Engineer: An exposed phenylalanine, with an aspartate beside it on a helix, marks this site on a BTB domain-containing protein from Araneoidea. The target sequence is: MKENRDNKVNITDLTPQVFKTMLTYIYSGKTGELTVQSAGELLFAADKYELLDLKRVCCDKLKSCISVENVLKTLVLGYLHDKDLKMFAMDFICNSCEEFEALEKTTEWKNLREKIPSLAMDVLTGLVKSKDKKLKRYK

The starting nanobody is: QVQLQESGGGLVQAGGSLRLSCAASGSSVSSKYTTWYRQAPGKQREWVATMFNNGSIFYASSVEGRFTLSRDNAKNTVYLQMNSLKPEDTAVYYCNLNKGKRHYWGQGTQVTVSS

In silico complex, binder last:
Amino acid sequence: MKENRDNKVNITDLTPQVFKTMLTYIYSGKTGELTVQSAGELLFAADKYELLDLKRVCCDKLKSCISVENVLKTLVLGYLHDKDLKMFAMDFICNSCEEFEALEKTTEWKNLREKIPSLAMDVLTGLVKSKDKKLKRYK
Amino acid sequence: QVQLQESGGGLVQAGGSLRLSCAASGSSVSSKYTTWYRQAPGKQREWVATMFNNGSIFYASSVEGRFTLSRDNAKNTVYLQMNSLKPEDTAVYYCNLNKGKRHYWGQGTQVTVSS
């Protein structure tokens, strides 16, 4: 966790809505209704300020809404903030191998390869291992 | 043609256990993944747990350590073992089977946990 300086929330680091939701959580233990977008933003705040239960709430929401359209962003969020979320997103990708061709063409995949090449390699390795196991099951 | 049937719900005292079943017909439970959701009256549907085809299992934080997913491919059934039940676990429980781009839902089974 960051030091005492990080206990003073800088409003410019968080949108007003993320800040309000975080305050609501601190006072009530509840976040209200989250979207995929707001859960990701709140996860950043929760991880930065070591609000572990809020982190779990955000990760549960992201897992609940996992889809081909959001899985790469969710994978990056897991890589940065939560290993369990990363593993969840990885398993989703590997069990949706027929859809990887579409993911590979996205800006999100290109950015991943450029900025976090080790994670992109992990995705490709996982896809190869998944296909090997499927071939053995067909026999 | 794909049909899912949840069963095993009922009334149980806090601290008790139930095992829910999701039996599939017209499709294999070894599809892409199986998910359990629950919904209490007046609340949004809540994710409970997901099992992927590779055997990986993930739980919502509210149930982790108390609930266990398993699968019996011969019976084409997924089970949710629910231990140490609490009143906040009261809900209608639904299973969801994802096959490609299609999602299949059961009708739900009611779980009621009394204090």

Where does it sit?

Analyst: Its CDR2 lies against the helix bearing target Phe88, Asp91 and Phe92, while its framework meets another helix. Numbering is sequential along each chain, with no antibody scheme. Every structure and binding outcome here is computed rather than measured.

Engineer: The first round is S56R, in CDR2. How does it stack up against the start?

Analyst: Ahead in predicted binding, so it becomes the template, the design we build on. Binder Ser56 hydrogen-bonds to target Asp91; arginine makes that a salt bridge and reaches target Met87. Charge pairing probably helps, as may new contacts from binder Asn53 to target Asn95 and binder Lys101 to target Glu99.

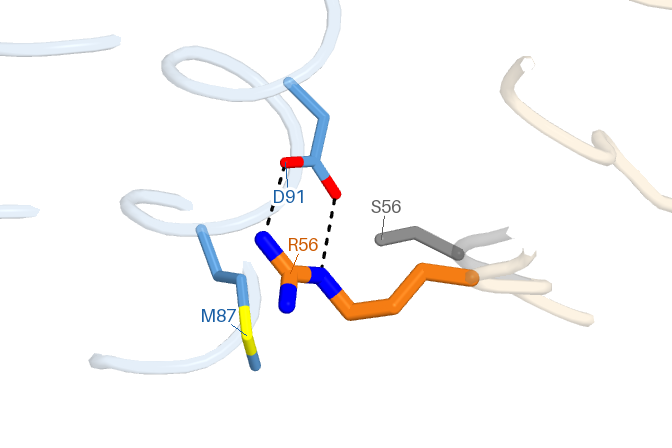
S56R beside target Met87 and Asp91, with the old side chain gray, the new one orange and target residues blue. The close-ups each come from a single predicted structure, whose polar contacts are dashed; the description keeps to bonds found in a majority of the models.

Engineer: Which way does F52N, also in CDR2, shift affinity?

Analyst: Downward; predicted affinity drops sharply, and the template stays. Binder Phe52 rests against target Phe88, Asp91, Phe92 and Asn95. With asparagine, no reliable complex emerges, plausibly because a small polar amide cannot cover those aromatic rings.

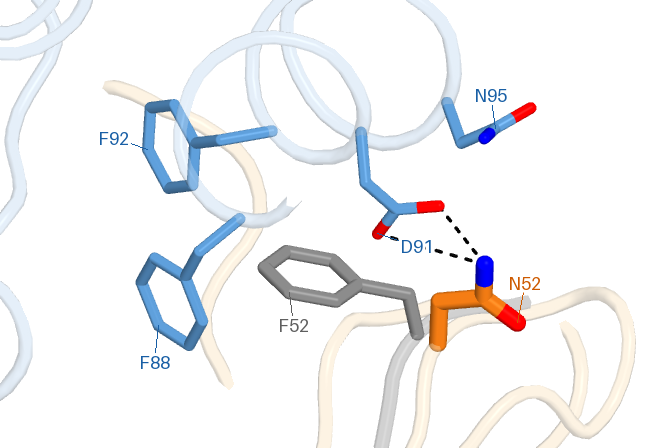
F52N with target Phe88, Asp91, Phe92 and Asn95.

Engineer: True or false: the CDR2 mutation F58M loosens binding.

Analyst: True, by a wide predicted margin, so it is dropped. Binder Phe58 lies along target Asp84, Met87 and Phe88, whereas the methionine variant cannot be placed with confidence. Methionine is hydrophobic too, which suggests the flat, rigid ring matters.

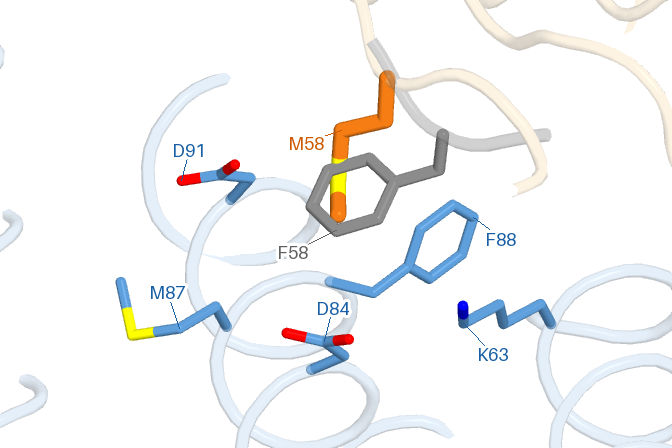
F58M with target Asp84, Met87 and Phe88.

Engineer: How does F52L with G100S, in CDR3, compare with the template?

Analyst: Far behind in the prediction; neither is kept. Binder Gly100 only grazes target Glu98 and Glu99, while Phe52 covers the aromatic patch. Losing the ring is the likelier cause, but the variant's placement is uncertain and this round cannot separate the mutations.

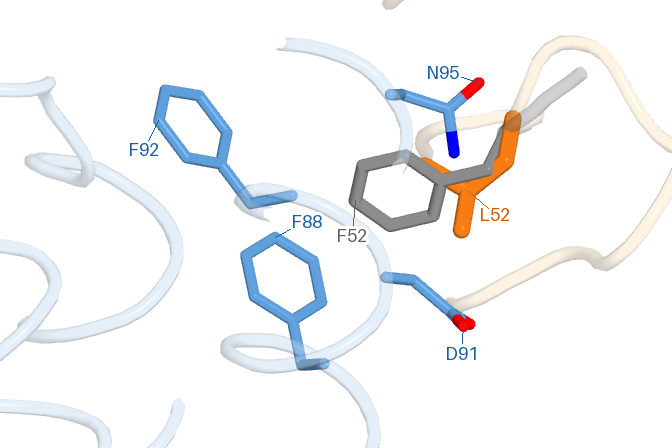
F52L, laid onto the template's pose, with target Phe88, Asp91, Phe92 and Asn95.

Engineer: Predict the direction for F58Y.

Analyst: Upward; computed affinity rises, and this becomes the template. Binder Tyr58 preserves the ring's contacts with target Asp84, Met87 and Phe88, adding hydrogen bonds to Asp91 and the backbone of Met87 and Phe88. The hydroxyl seems to find polar partners without sacrificing packing.

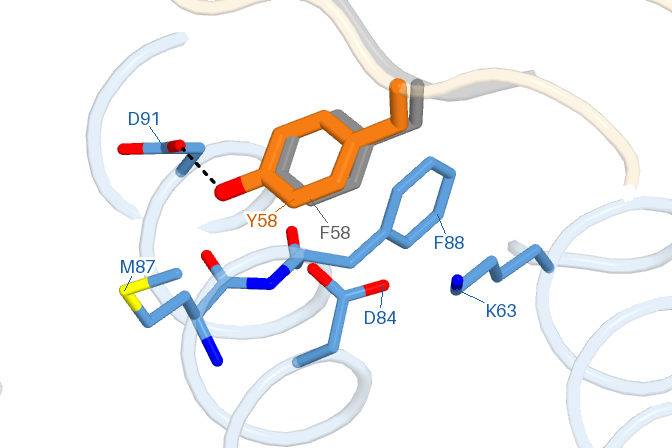
F58Y with target Asp84, Met87, Phe88 and Asp91.

Engineer: True or false: F52L alone binds less tightly than the template.

Analyst: True, it is predicted to bind much less tightly, so binder Phe52 stays. Its fit against target Phe88 and Phe92 gives way to no dependable arrangement. Leucine's hydrophobicity apparently cannot replace a broad aromatic face, and the loss occurs without G100S.

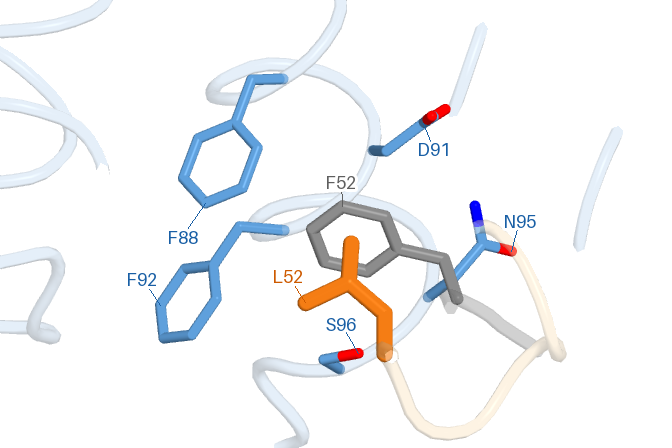
F52L with target Phe88, Asp91, Phe92 and Asn95.

Engineer: Where does K32N, in CDR1, stand against the template?

Analyst: Roughly level in modelled binding, and it is not adopted. Binder Lys32 touches target Asn95 and Ser96 and forms a salt bridge with Glu98, but also sits near target Lys134. Asparagine makes no consistent contact. Losing an attraction and a repulsion together may even out.

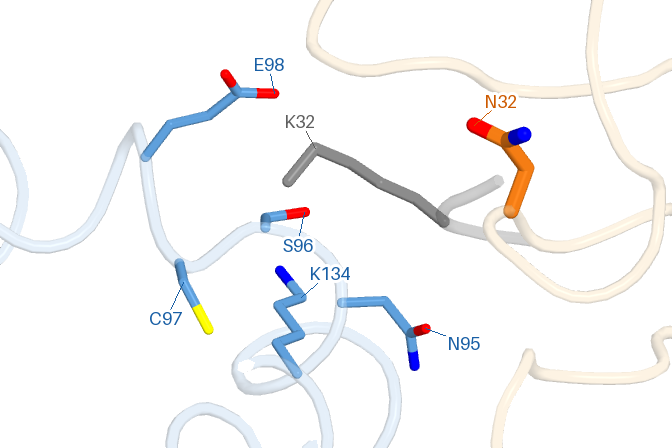
K32N with target Asn95, Ser96, Glu98 and Lys134.

Engineer: Which way does F52I move affinity?

Analyst: Steeply downward in the prediction, leaving the template unchanged. Binder Ile52 still touches target Asp91 but loses Phe88, Phe92 and Asn95. The shorter, branched side chain seems unable to span the patch.

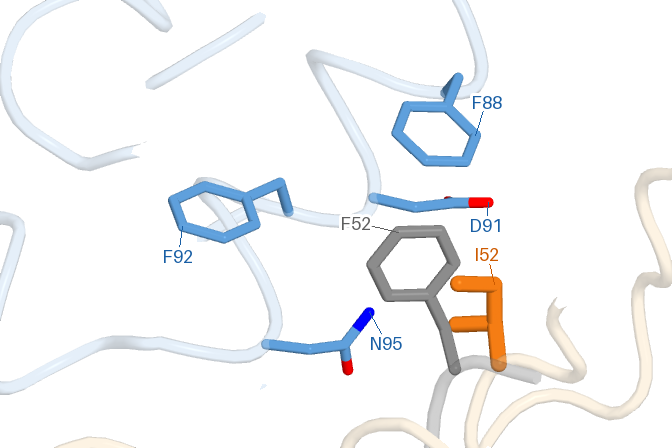
F52I with target Phe88, Asp91, Phe92 and Asn95.

Engineer: True or false: F52T with R56Y weakens binding.

Analyst: True; expected binding is far weaker, and both are discarded. The binder gives up the ring facing target Phe88 and Phe92 along with the salt bridge to Asp91, and no convincing complex remains. Either loss could contribute.

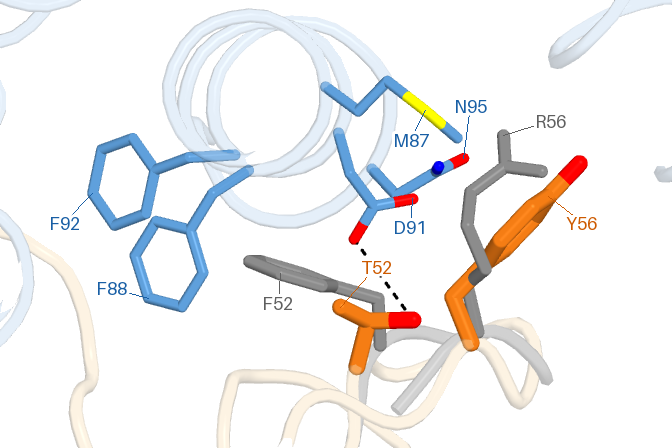
F52T and R56Y with target Met87, Phe88, Asp91 and Phe92.

Engineer: How does Y33I in CDR1, with K101R in CDR3, stack up?

Analyst: Ahead in predicted binding, and both enter the template. Binder Ile33 keeps tyrosine's contact with target Phe92 and adds Asn95. Where binder Lys101 only brushes target Glu99, arginine lies against Val68 and Glu99 and forms salt bridges with Glu69 and Glu99. Its broad charged group plausibly suits these acidic loops, though neither mutation can take sole credit. The gain comes despite binder Lys32 losing its bridge to target Glu98.

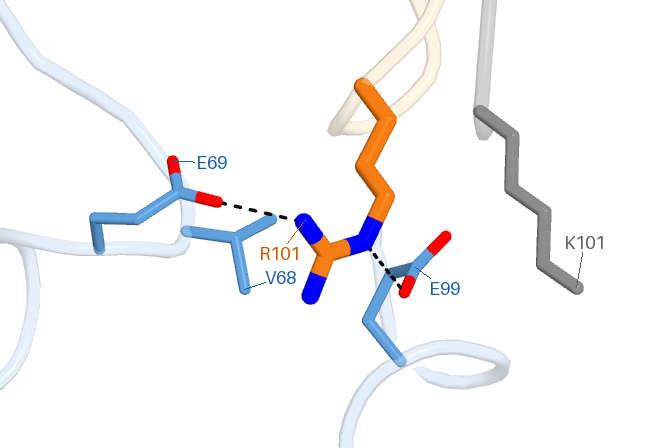
K101R with target Val68, Glu69 and Glu99.

Engineer: Predict the shift for F52L with R56A.

Analyst: Downward; computed affinity falls a long way, so the template holds. Alanine cannot reproduce binder Arg56's salt bridge to target Asp91, and the variant has no trustworthy placement. Since F52L alone already fares badly, alanine's share is unknown.

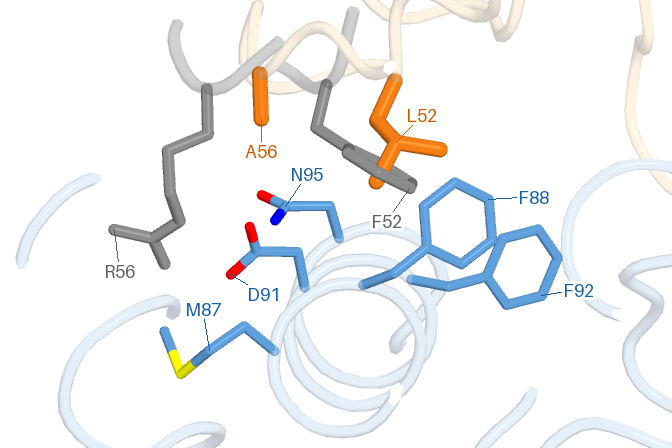
F52L and R56A with target Met87, Phe88, Asp91 and Phe92.

Engineer: True or false: K32N with the CDR2 mutation N53S binds less tightly.

Analyst: False; predicted binding is roughly equal, and the template stays. Binder position 32 only skims target Asn95 either way. Binder Ser53 retains the backbone hydrogen bond to Asn95 and trades asparagine's packing for further hydrogen bonding, while Tyr58 loses its bond to target Phe88's backbone. These small changes may balance.

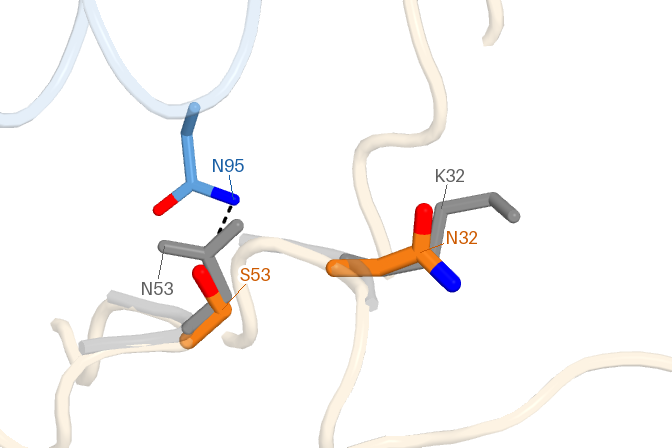
N53S and K32N with target Asn95.

Engineer: How does I33H with F52H compare?

Analyst: Far behind in modelled binding; neither carries forward. Binder His33 keeps the contacts with target Phe92 and Asn95, but His52 retains only Asp91. Hydrogen bonds from binder Asn53 to target Asn95 and binder Tyr58 to target Phe88 also vanish. This points toward the smaller, more polar ring at 52, without isolating it.

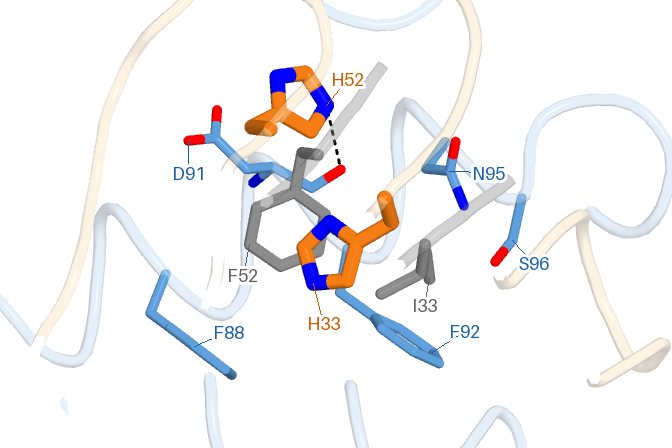
F52H and I33H with target Phe88, Asp91, Phe92 and Asn95.

Engineer: In which direction does F52R take affinity?

Analyst: Downward, with a large predicted loss, so it is set aside. Arginine could in principle pair with target Asp91, yet no credible complex appears. A flexible, charged side chain probably suits target Phe88 and Phe92 poorly compared with binder Phe52's ring.

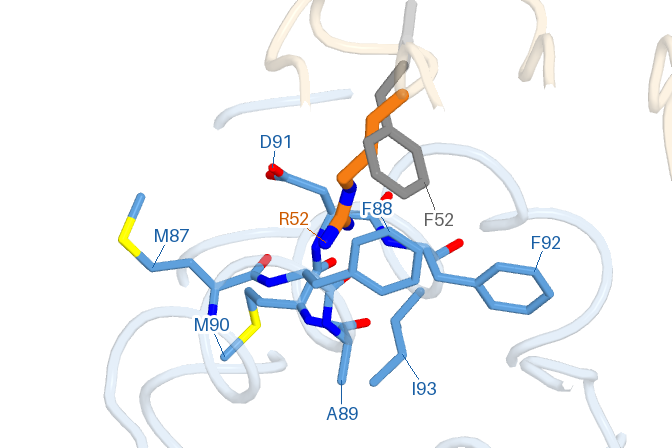
F52R, laid onto the template's pose, with target Phe88, Asp91 and Phe92.

Engineer: True or false: F52R with Y58E weakens binding.

Analyst: True; predicted binding is much weaker, and neither is kept. Both binder rings facing target Phe88 are gone, and the pose is unresolved. Glutamate might also repel target Asp84 and Asp91, but F52R alone gives a large drop already.

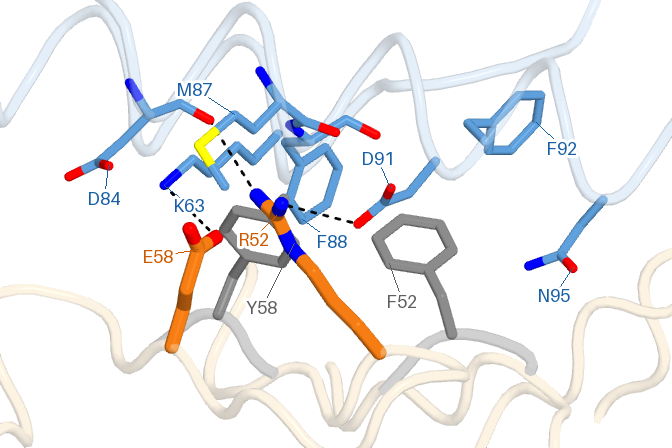
Y58E and F52R with target Asp84, Phe88, Asp91 and Phe92.

Engineer: Which design comes out best overall?

Analyst: The one carrying Y33I, S56R, F58Y and K101R, with a confidently modelled interface and predicted binding far better than the start. Its sequence is: QVQLQESGGGLVQAGGSLRLSCAASGSSVSSKITTWYRQAPGKQREWVATMFNNGRIYYASSVEGRFTLSRDNAKNTVYLQMNSLKPEDTAVYYCNLNKGRRHYWGQGTQVTVSS

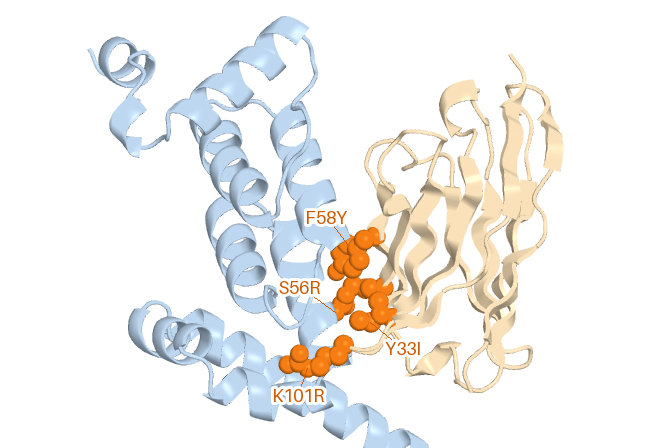
The final complex, with the target pale blue, the binder pale orange and side chains that differ from the start as orange spheres.

Engineer: What does this target want from a binder?

Analyst: Above all, the predictions favor phenylalanine at binder position 52, against target Phe88 and Phe92. They favor tyrosine at 58 for packing plus hydrogen bonds, and arginine at 56 to pair with target Asp91. Binder Ile33 and Arg101 are favored together, the first beside target Phe92, the second between Glu69 and Glu99. Framework Trp47 rests on target Asp60, Lys63 and Ser64, though no round tests it.

Binder positions 32 and 53 tolerate the polar replacements tried. The predictions argue against giving up the ring at 58, and against aliphatic, polar or charged substitutes for Phe52.